# Side-chain requirements of a minibinder for a MarR family regulator

The surface covered by the starting binder was formed by the end of a helix, two proline-containing loops and a neighbouring strand. It belonged to the target, a DNA-binding MarR family transcriptional regulator from Actinomycetes, and offered both nonpolar side chains for packing and exposed backbone for hydrogen bonding.

Target sequence: MTSEVPDLGIRTRVRQVTERQRLFEQSLTRALAVDAVGLDAMTHLMSAGPLTPTELAGRLGVSTAATTLVLNRLEAAGHVRRDRHPTDGRKLIVTASEESARRAQERVAPLIAGVEAVVADLDEAERATVQAFLDRLLAVYDAATD

Starting minibinder, 63 residues: MMTKEEKIEKALRAFNFWSKYYRQLKERYESGELYYPYALDTIKRLKEEAVRAYKKYLEALRQ

This is the structural model for those sequences.
Amino acid sequence: MTSEVPDLGIRTRVRQVTERQRLFEQSLTRALAVDAVGLDAMTHLMSAGPLTPTELAGRLGVSTAATTLVLNRLEAAGHVRRDRHPTDGRKLIVTASEESARRAQERVAPLIAGVEAVVADLDEAERATVQAFLDRLLAVYDAATD
Amino acid sequence: MMTKEEKIEKALRAFNFWSKYYRQLKERYESGELYYPYALDTIKRLKEEAVRAYKKYLEALRQ
């Protein structure tokens, strides 16, 4: 009876953060009117700059055929452009539209700024401890995913 | 088969294309407006593509 509060230990907090990230990404898909794969494609284009459809397919972990379908939907919605590749006219190059990138930025930037503000409140020793913990946690996930 | 002039023009278009995205991302990074991780790796990649295109331009001039 003395402890009806859920366990709020470190493992629970890590799970809560990942769920909050998932919810945030869902809000982005609704705001941009894309599905999850479409959001993933937009994220790669905005973070890596222009990519060929083949390079994008590799980053998405799907077939080139599946990537084409995603790009058709994104282009029809005005999120991407497909142009001739600047050095190989047989290939296409994909870019995120400036409007879509701006809309995504408006939603993502406050989250990043908020996280940075939280980190800024930590002293050097606290940051080192958190960073070391997170690095070790990431390694556990990498090993489990192999 | 491309002419010398066509090779030069193609290389310049590629250089201008990659340089545009390099400058845009670099400016956003330096101003603090960049909202995605790994910006330095992306800036490096865009610079490398622009440099590669510029080298092809120089090669075309020598033909």

In the binder's first helix, F17 and W18 lay against target P50, P86 and I93, flanked by A14 on target P86 and Y21 on target P50 and T95. Binder K10 hydrogen-bonded to the backbone of target T87, and binder Y36, in the connecting loop, rested on target S47. From the second helix, T42 bonded to the backbone of target S47, and R45 to that of target A48 and P50.

All structures and changes in binding described here were computed by a predictive model, not measured. Each variant was compared with the parent sequence, meaning the best design at that point, and mutations always refer to the binder.

## 1. A14I

The A14I mutation in the first helix reduced predicted binding. Alanine had rested against target P86, whereas with isoleucine the binder could not be placed reliably. The larger, branched side chain probably did not fit where the helix approached the proline ring.

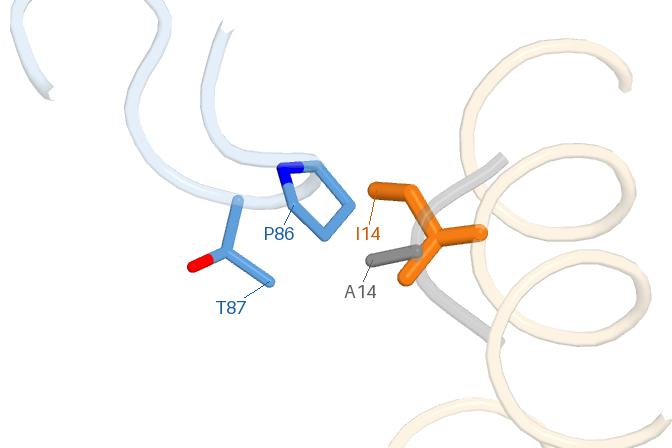
The A14I site near target P86 and T87, with the old side chain in gray, the new one in orange and target residues in blue. In every panel, a dashed line is a polar contact in that particular model; the description keeps to bonds found in a majority of the models.

## 2. Y38E

Predicted affinity was higher with Y38E, in the second helix. Neither tyrosine nor glutamate made a consistent contact with the target, so the contacts did not explain the gain. The mutation was carried forward into the parent sequence.

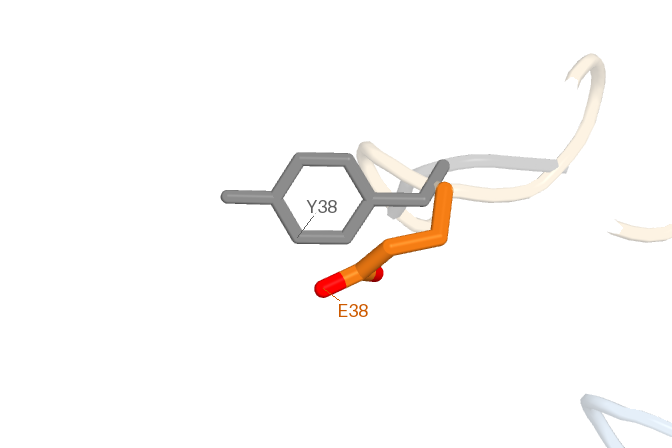
Y38E, with the old binder laid onto the new pose and no target residue near enough to be drawn.

## 3. R45Y

The predicted effect of R45Y was strongly negative. Arginine had reached from the second helix to hydrogen-bond with the backbone of target A48, and its replacement left no well-defined complex. A rigid phenol ring presumably could not reproduce the reach and donor geometry of arginine.

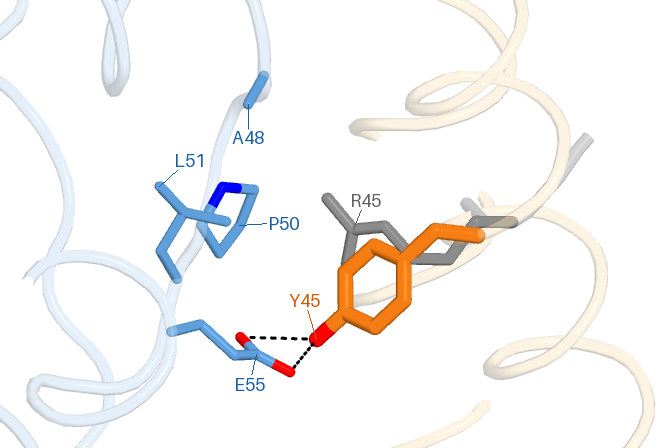
R45Y beside target A48, P50, L51 and E55.

## 4. E33L

E33L, in the binder's connecting loop, was expected to help. Glutamate had no lasting partner on the target, but leucine packed against the helical target residues Q105 and A109. Binder L25 also gained contact with target G49. A nonpolar side chain appeared to extend the interface onto a patch poorly suited to a carboxylate, and E33L joined Y38E in the parent sequence.

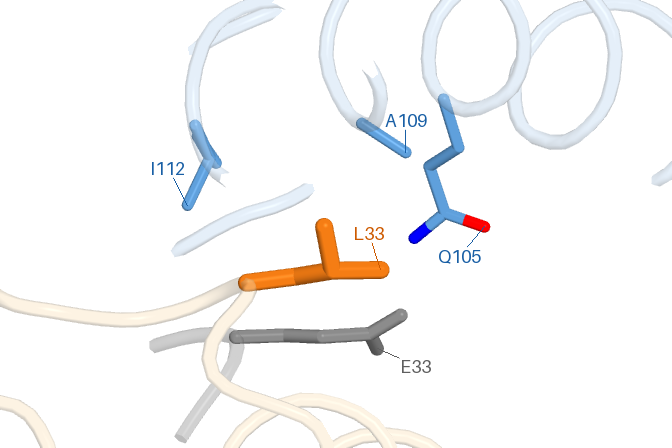
E33L with target Q105, A109 and I112.

## 5. W18L

With W18L, predicted binding was greatly reduced. The tryptophan, on the first helix, had contacted both target P50 and P86, while the leucine variant had no dependable binding mode. Aromatic faces stack well on proline rings, and leucine probably lacked the breadth to span the two loops.

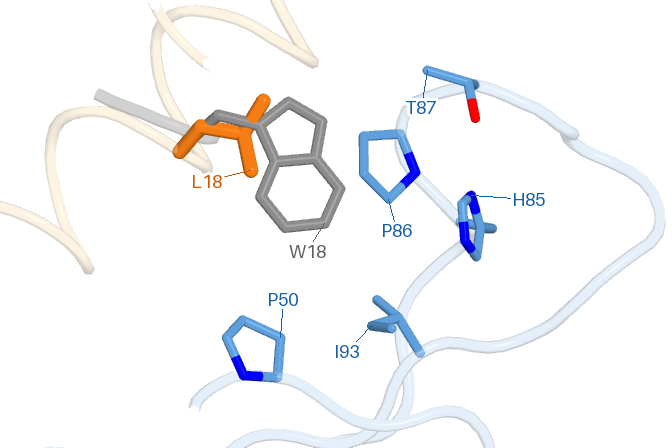
W18L among target P50, H85, P86, T87 and I93.

## 6. W18H

W18H gave a much lower predicted affinity. The tryptophan's packing on target P50 and P86 again gave way to an uncertain placement of the binder. Together with the leucine result, this suggested that neither hydrophobicity nor a small aromatic ring could replace the large indole surface.

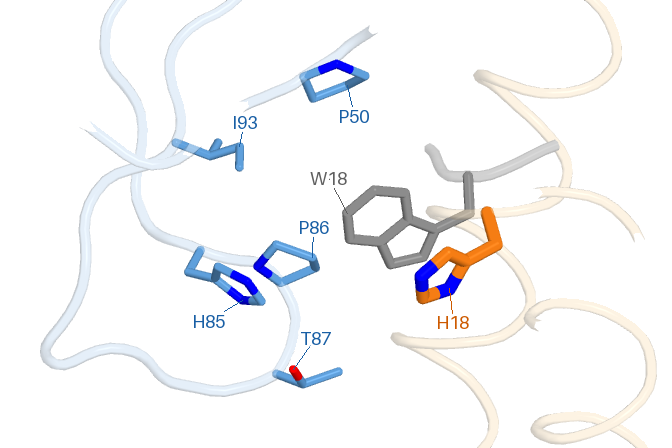
W18H among target P50, H85, P86, T87 and I93.

## 7. Q24R

Q24R, in the first helix, was expected to hurt. Glutamine had only grazed target E98, whereas arginine packed against it and formed a salt bridge. These apparently favorable contacts did not account for the result, although exposed ion pairs often repay little of the cost of desolvating and ordering their side chains.

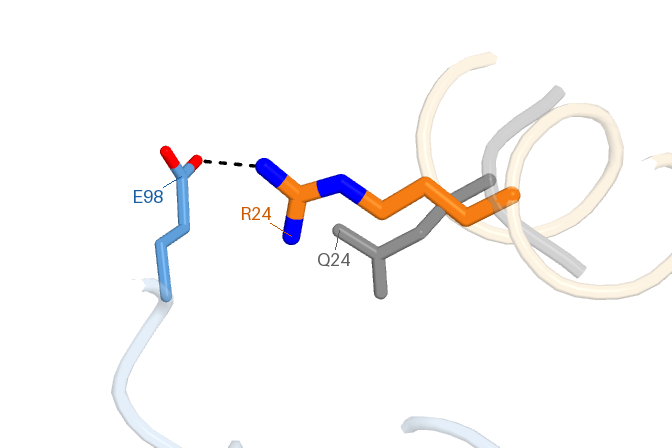
Q24R next to target E98.

## 8. Y21I

Y21I sharply reduced predicted binding. Tyrosine had covered target P50 and T95, but isoleucine reached only the proline. Binder F17 also lost target P50 and T95, and binder L25 lost target G49. A new hydrogen bond from binder Q24 to target E98 and packing of binder L46 on target P50 did not compensate. The tyrosine thus seemed to help seat the first helix as a whole.

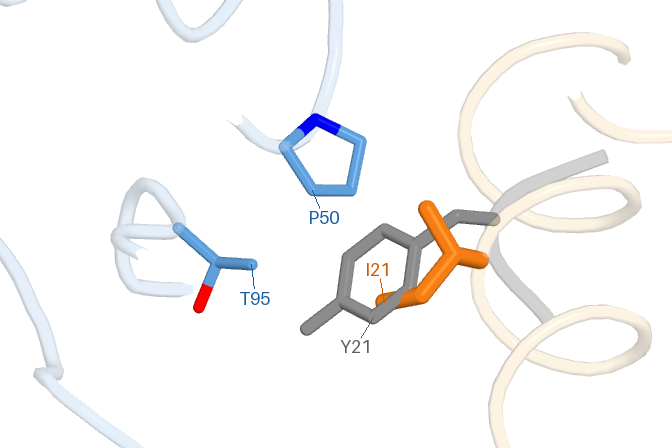
Y21I with target P50 and T95.

## 9. K10Q

Predicted binding was essentially unchanged by K10Q. In the parent sequence, this first-helix lysine only brushed target P86 and T87, and glutamine kept a similarly faint contact with P86. Little appeared to depend on this edge of the interface, and lysine was retained.

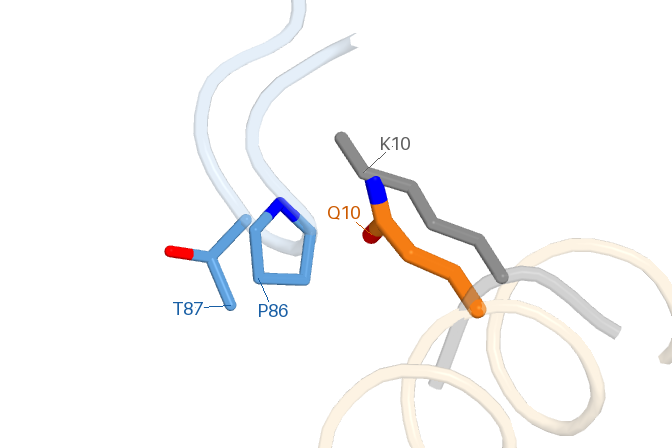
K10Q near target P86 and T87.

## 10. K20E

The charge reversal K20E, in the first helix, had a negative predicted effect. Lysine had formed a salt bridge with target E98, while glutamate found no stable partner. Loss of the ion pair, perhaps with repulsion between the carboxylates, was the likely cause.

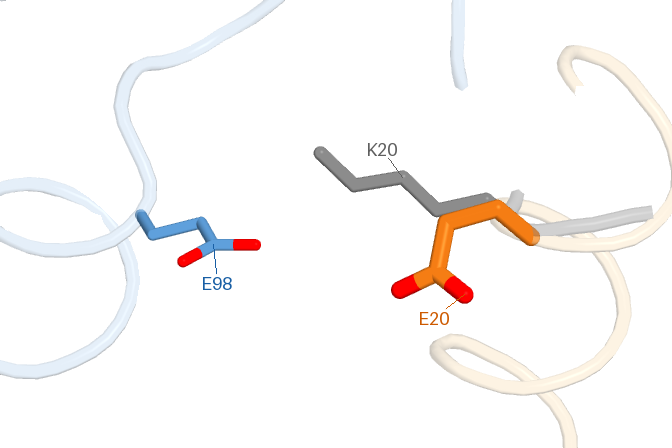
K20E and target E98.

## 11. L33S

Predicted affinity was lower with L33S. The leucine's packing on target Q105 and A109 was replaced by glancing contact with target Q105 and I112. Serine was probably too small and polar to cover this patch from the binder's loop.

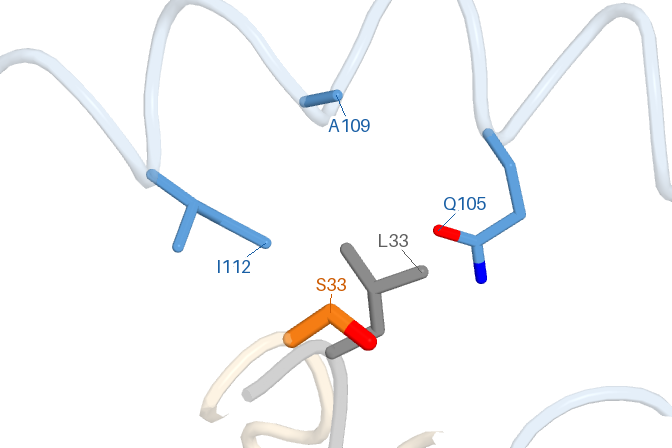
L33S beside target Q105, A109 and I112.

## 12. R45M

R45M was expected to hurt considerably. Methionine is long and flexible, but its side chain cannot donate the hydrogen bond that arginine had made to the backbone of target A48, and no reliable complex emerged. As with tyrosine at this position, the result pointed to a need for the guanidinium group rather than bulk alone.

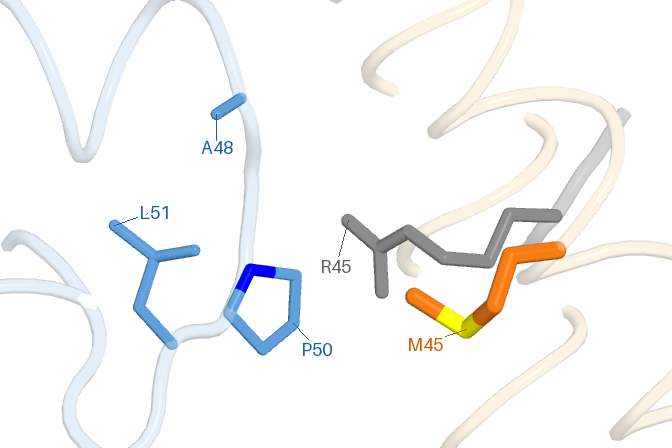
R45M with target A48, P50 and L51.

## 13. L33D

For L33D, the predicted effect was negative. Aspartate gave up the packing on target Q105 and A109 and merely skimmed target I112. Glutamate, serine and aspartate had now all fared worse than leucine, consistent with a preference for nonpolar surface at this loop position.

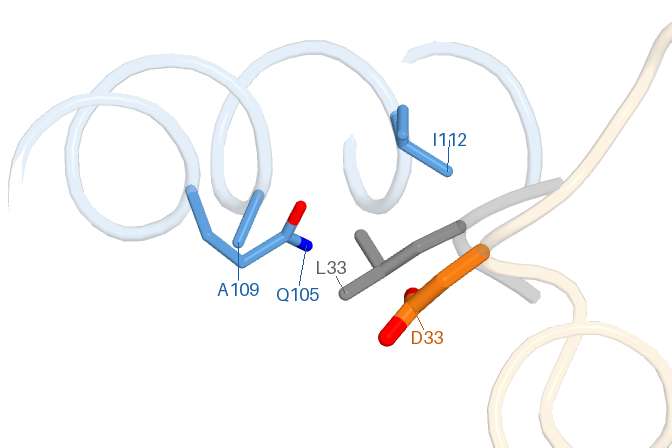
L33D beside target Q105, A109 and I112.

## 14. L25Y

L25Y left predicted affinity about the same. Leucine, on the first helix, had lain against target A48 and G49. Tyrosine instead packed on target M46 and G49 and hydrogen-bonded to the backbone of target L45. In the binder's loop, the L33 backbone gained a bond to target Q105, while Y35 and Y36 met target V108 and M46, respectively.

Against this, binder R28 lost its bond to the backbone of target M46, and binder L33 and L34 lost their packing on target A109 and S47, respectively. Gains and losses apparently cancelled, and leucine was kept.

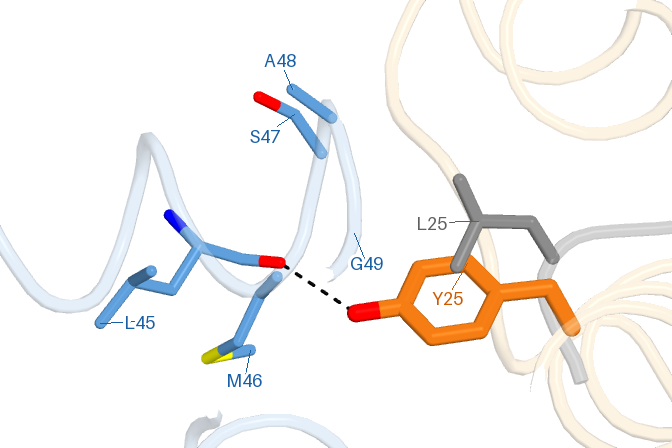
L25Y alongside target L45, M46, S47, A48 and G49.

## 15. R28T

Predicted affinity was far lower with R28T. From the first helix, arginine had hydrogen-bonded to the backbone of target M46 and leaned on target Q105, which threonine scarcely reached. Binder L25 also lost its packing on target A48 and G49, as did binder L33 on target Q105. The long donor side chain may therefore have anchored the surrounding nonpolar contacts.

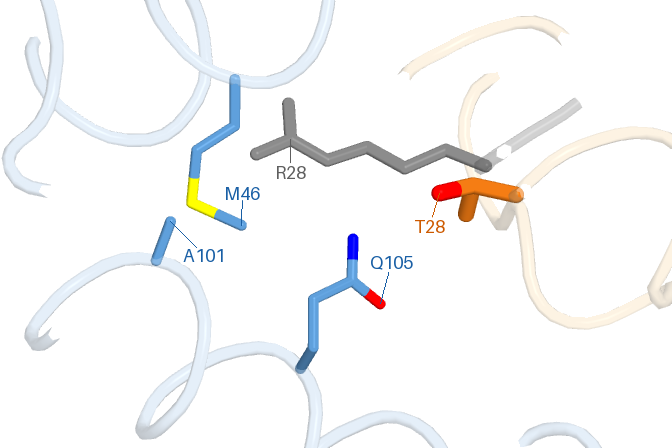
R28T with target M46, A101 and Q105.

## 16. T42N

T42N, in the second helix, improved predicted binding. In the parent sequence, threonine only packed on target A48, without the backbone bond seen in the starting complex. Asparagine kept that packing and hydrogen-bonded to both target R59 and the backbone of target S47, plausibly because its amide can accept and donate at once.

Binder R45 also regained its bond to the backbone of target P50, binder R28 packed on target M46, and binder L25 exchanged target G49 for S47. T42N was added to the parent sequence.

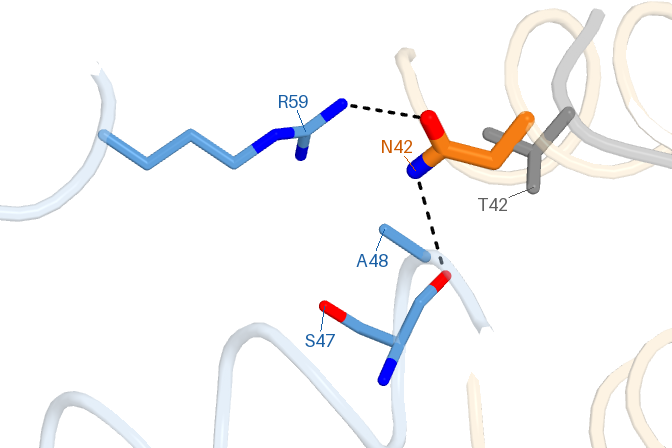
T42N with target S47, A48 and R59.

## 17. L25S

The L25S mutation was expected to hurt. Leucine had covered target S47 and A48, whereas serine made only marginal contact with S47. Binder R28 no longer packed on target M46, although binder N42 gained packing on target S47. Since tyrosine had been tolerated, position 25 seemed to need bulk more than a particular shape.

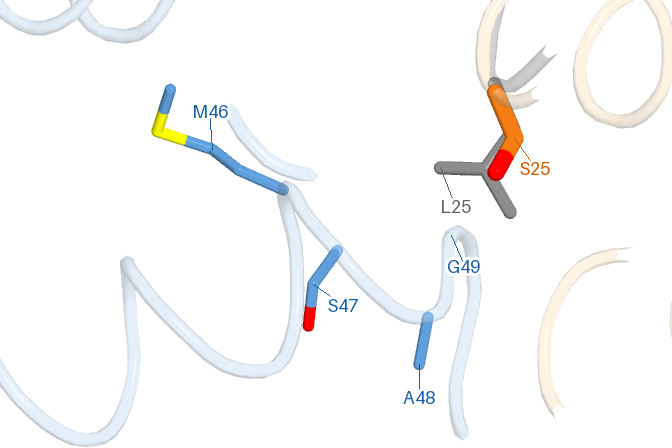
L25S alongside target M46, S47, A48 and G49.

## 18. R23K

The predicted effect of R23K was neutral. Neither side chain engaged the target persistently from this first-helix position, and the exchange preserved the positive charge. Arginine was retained.

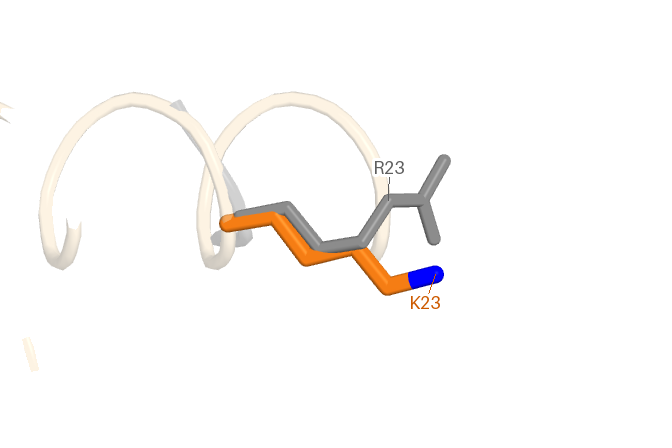
R23K, with no target residue close enough to be drawn.

## The final design and the preferences of the target

The best design was variant 16, which carried E33L/Y38E/T42N. Its predicted binding was greatly improved over the starting design, and its interface was modelled with confidence.

Final sequence: MMTKEEKIEKALRAFNFWSKYYRQLKERYESGLLYYPEALDNIKRLKEEAVRAYKKYLEALRQ

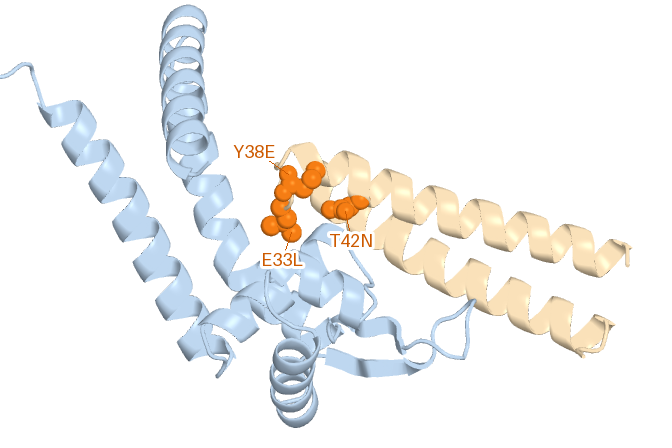
The whole final complex, with the target in pale blue, the binder in pale orange and the side chains that differ from the start as orange spheres.

The predictions favored an aromatic face on the binder's first helix, with W18 spanning target P50 and P86, Y21 covering target P50 and T95, and a small residue at position 14. Binder F17 shared this surface but was never mutated. They also favored hydrogen-bond donors directed at the target backbone from M46 to P50: arginine at binder positions 28 and 45, and asparagine at 42, which also engaged target R59. Around these, the preferred binder residues were a bulky side chain at 25, leucine at 33 against target Q105 and A109, and lysine at 20 opposite target E98. Glutamate at 38 was favored without an evident contact.

In the binder, the predictions argued against shrinking W18 or Y21, replacing R28 or R45, enlarging A14, placing small polar residues at 25 or 33, and putting acidic ones at 20 or 33. Arginine at 24 was also disfavored despite its salt bridge, so an added contact did not by itself mean higher predicted affinity.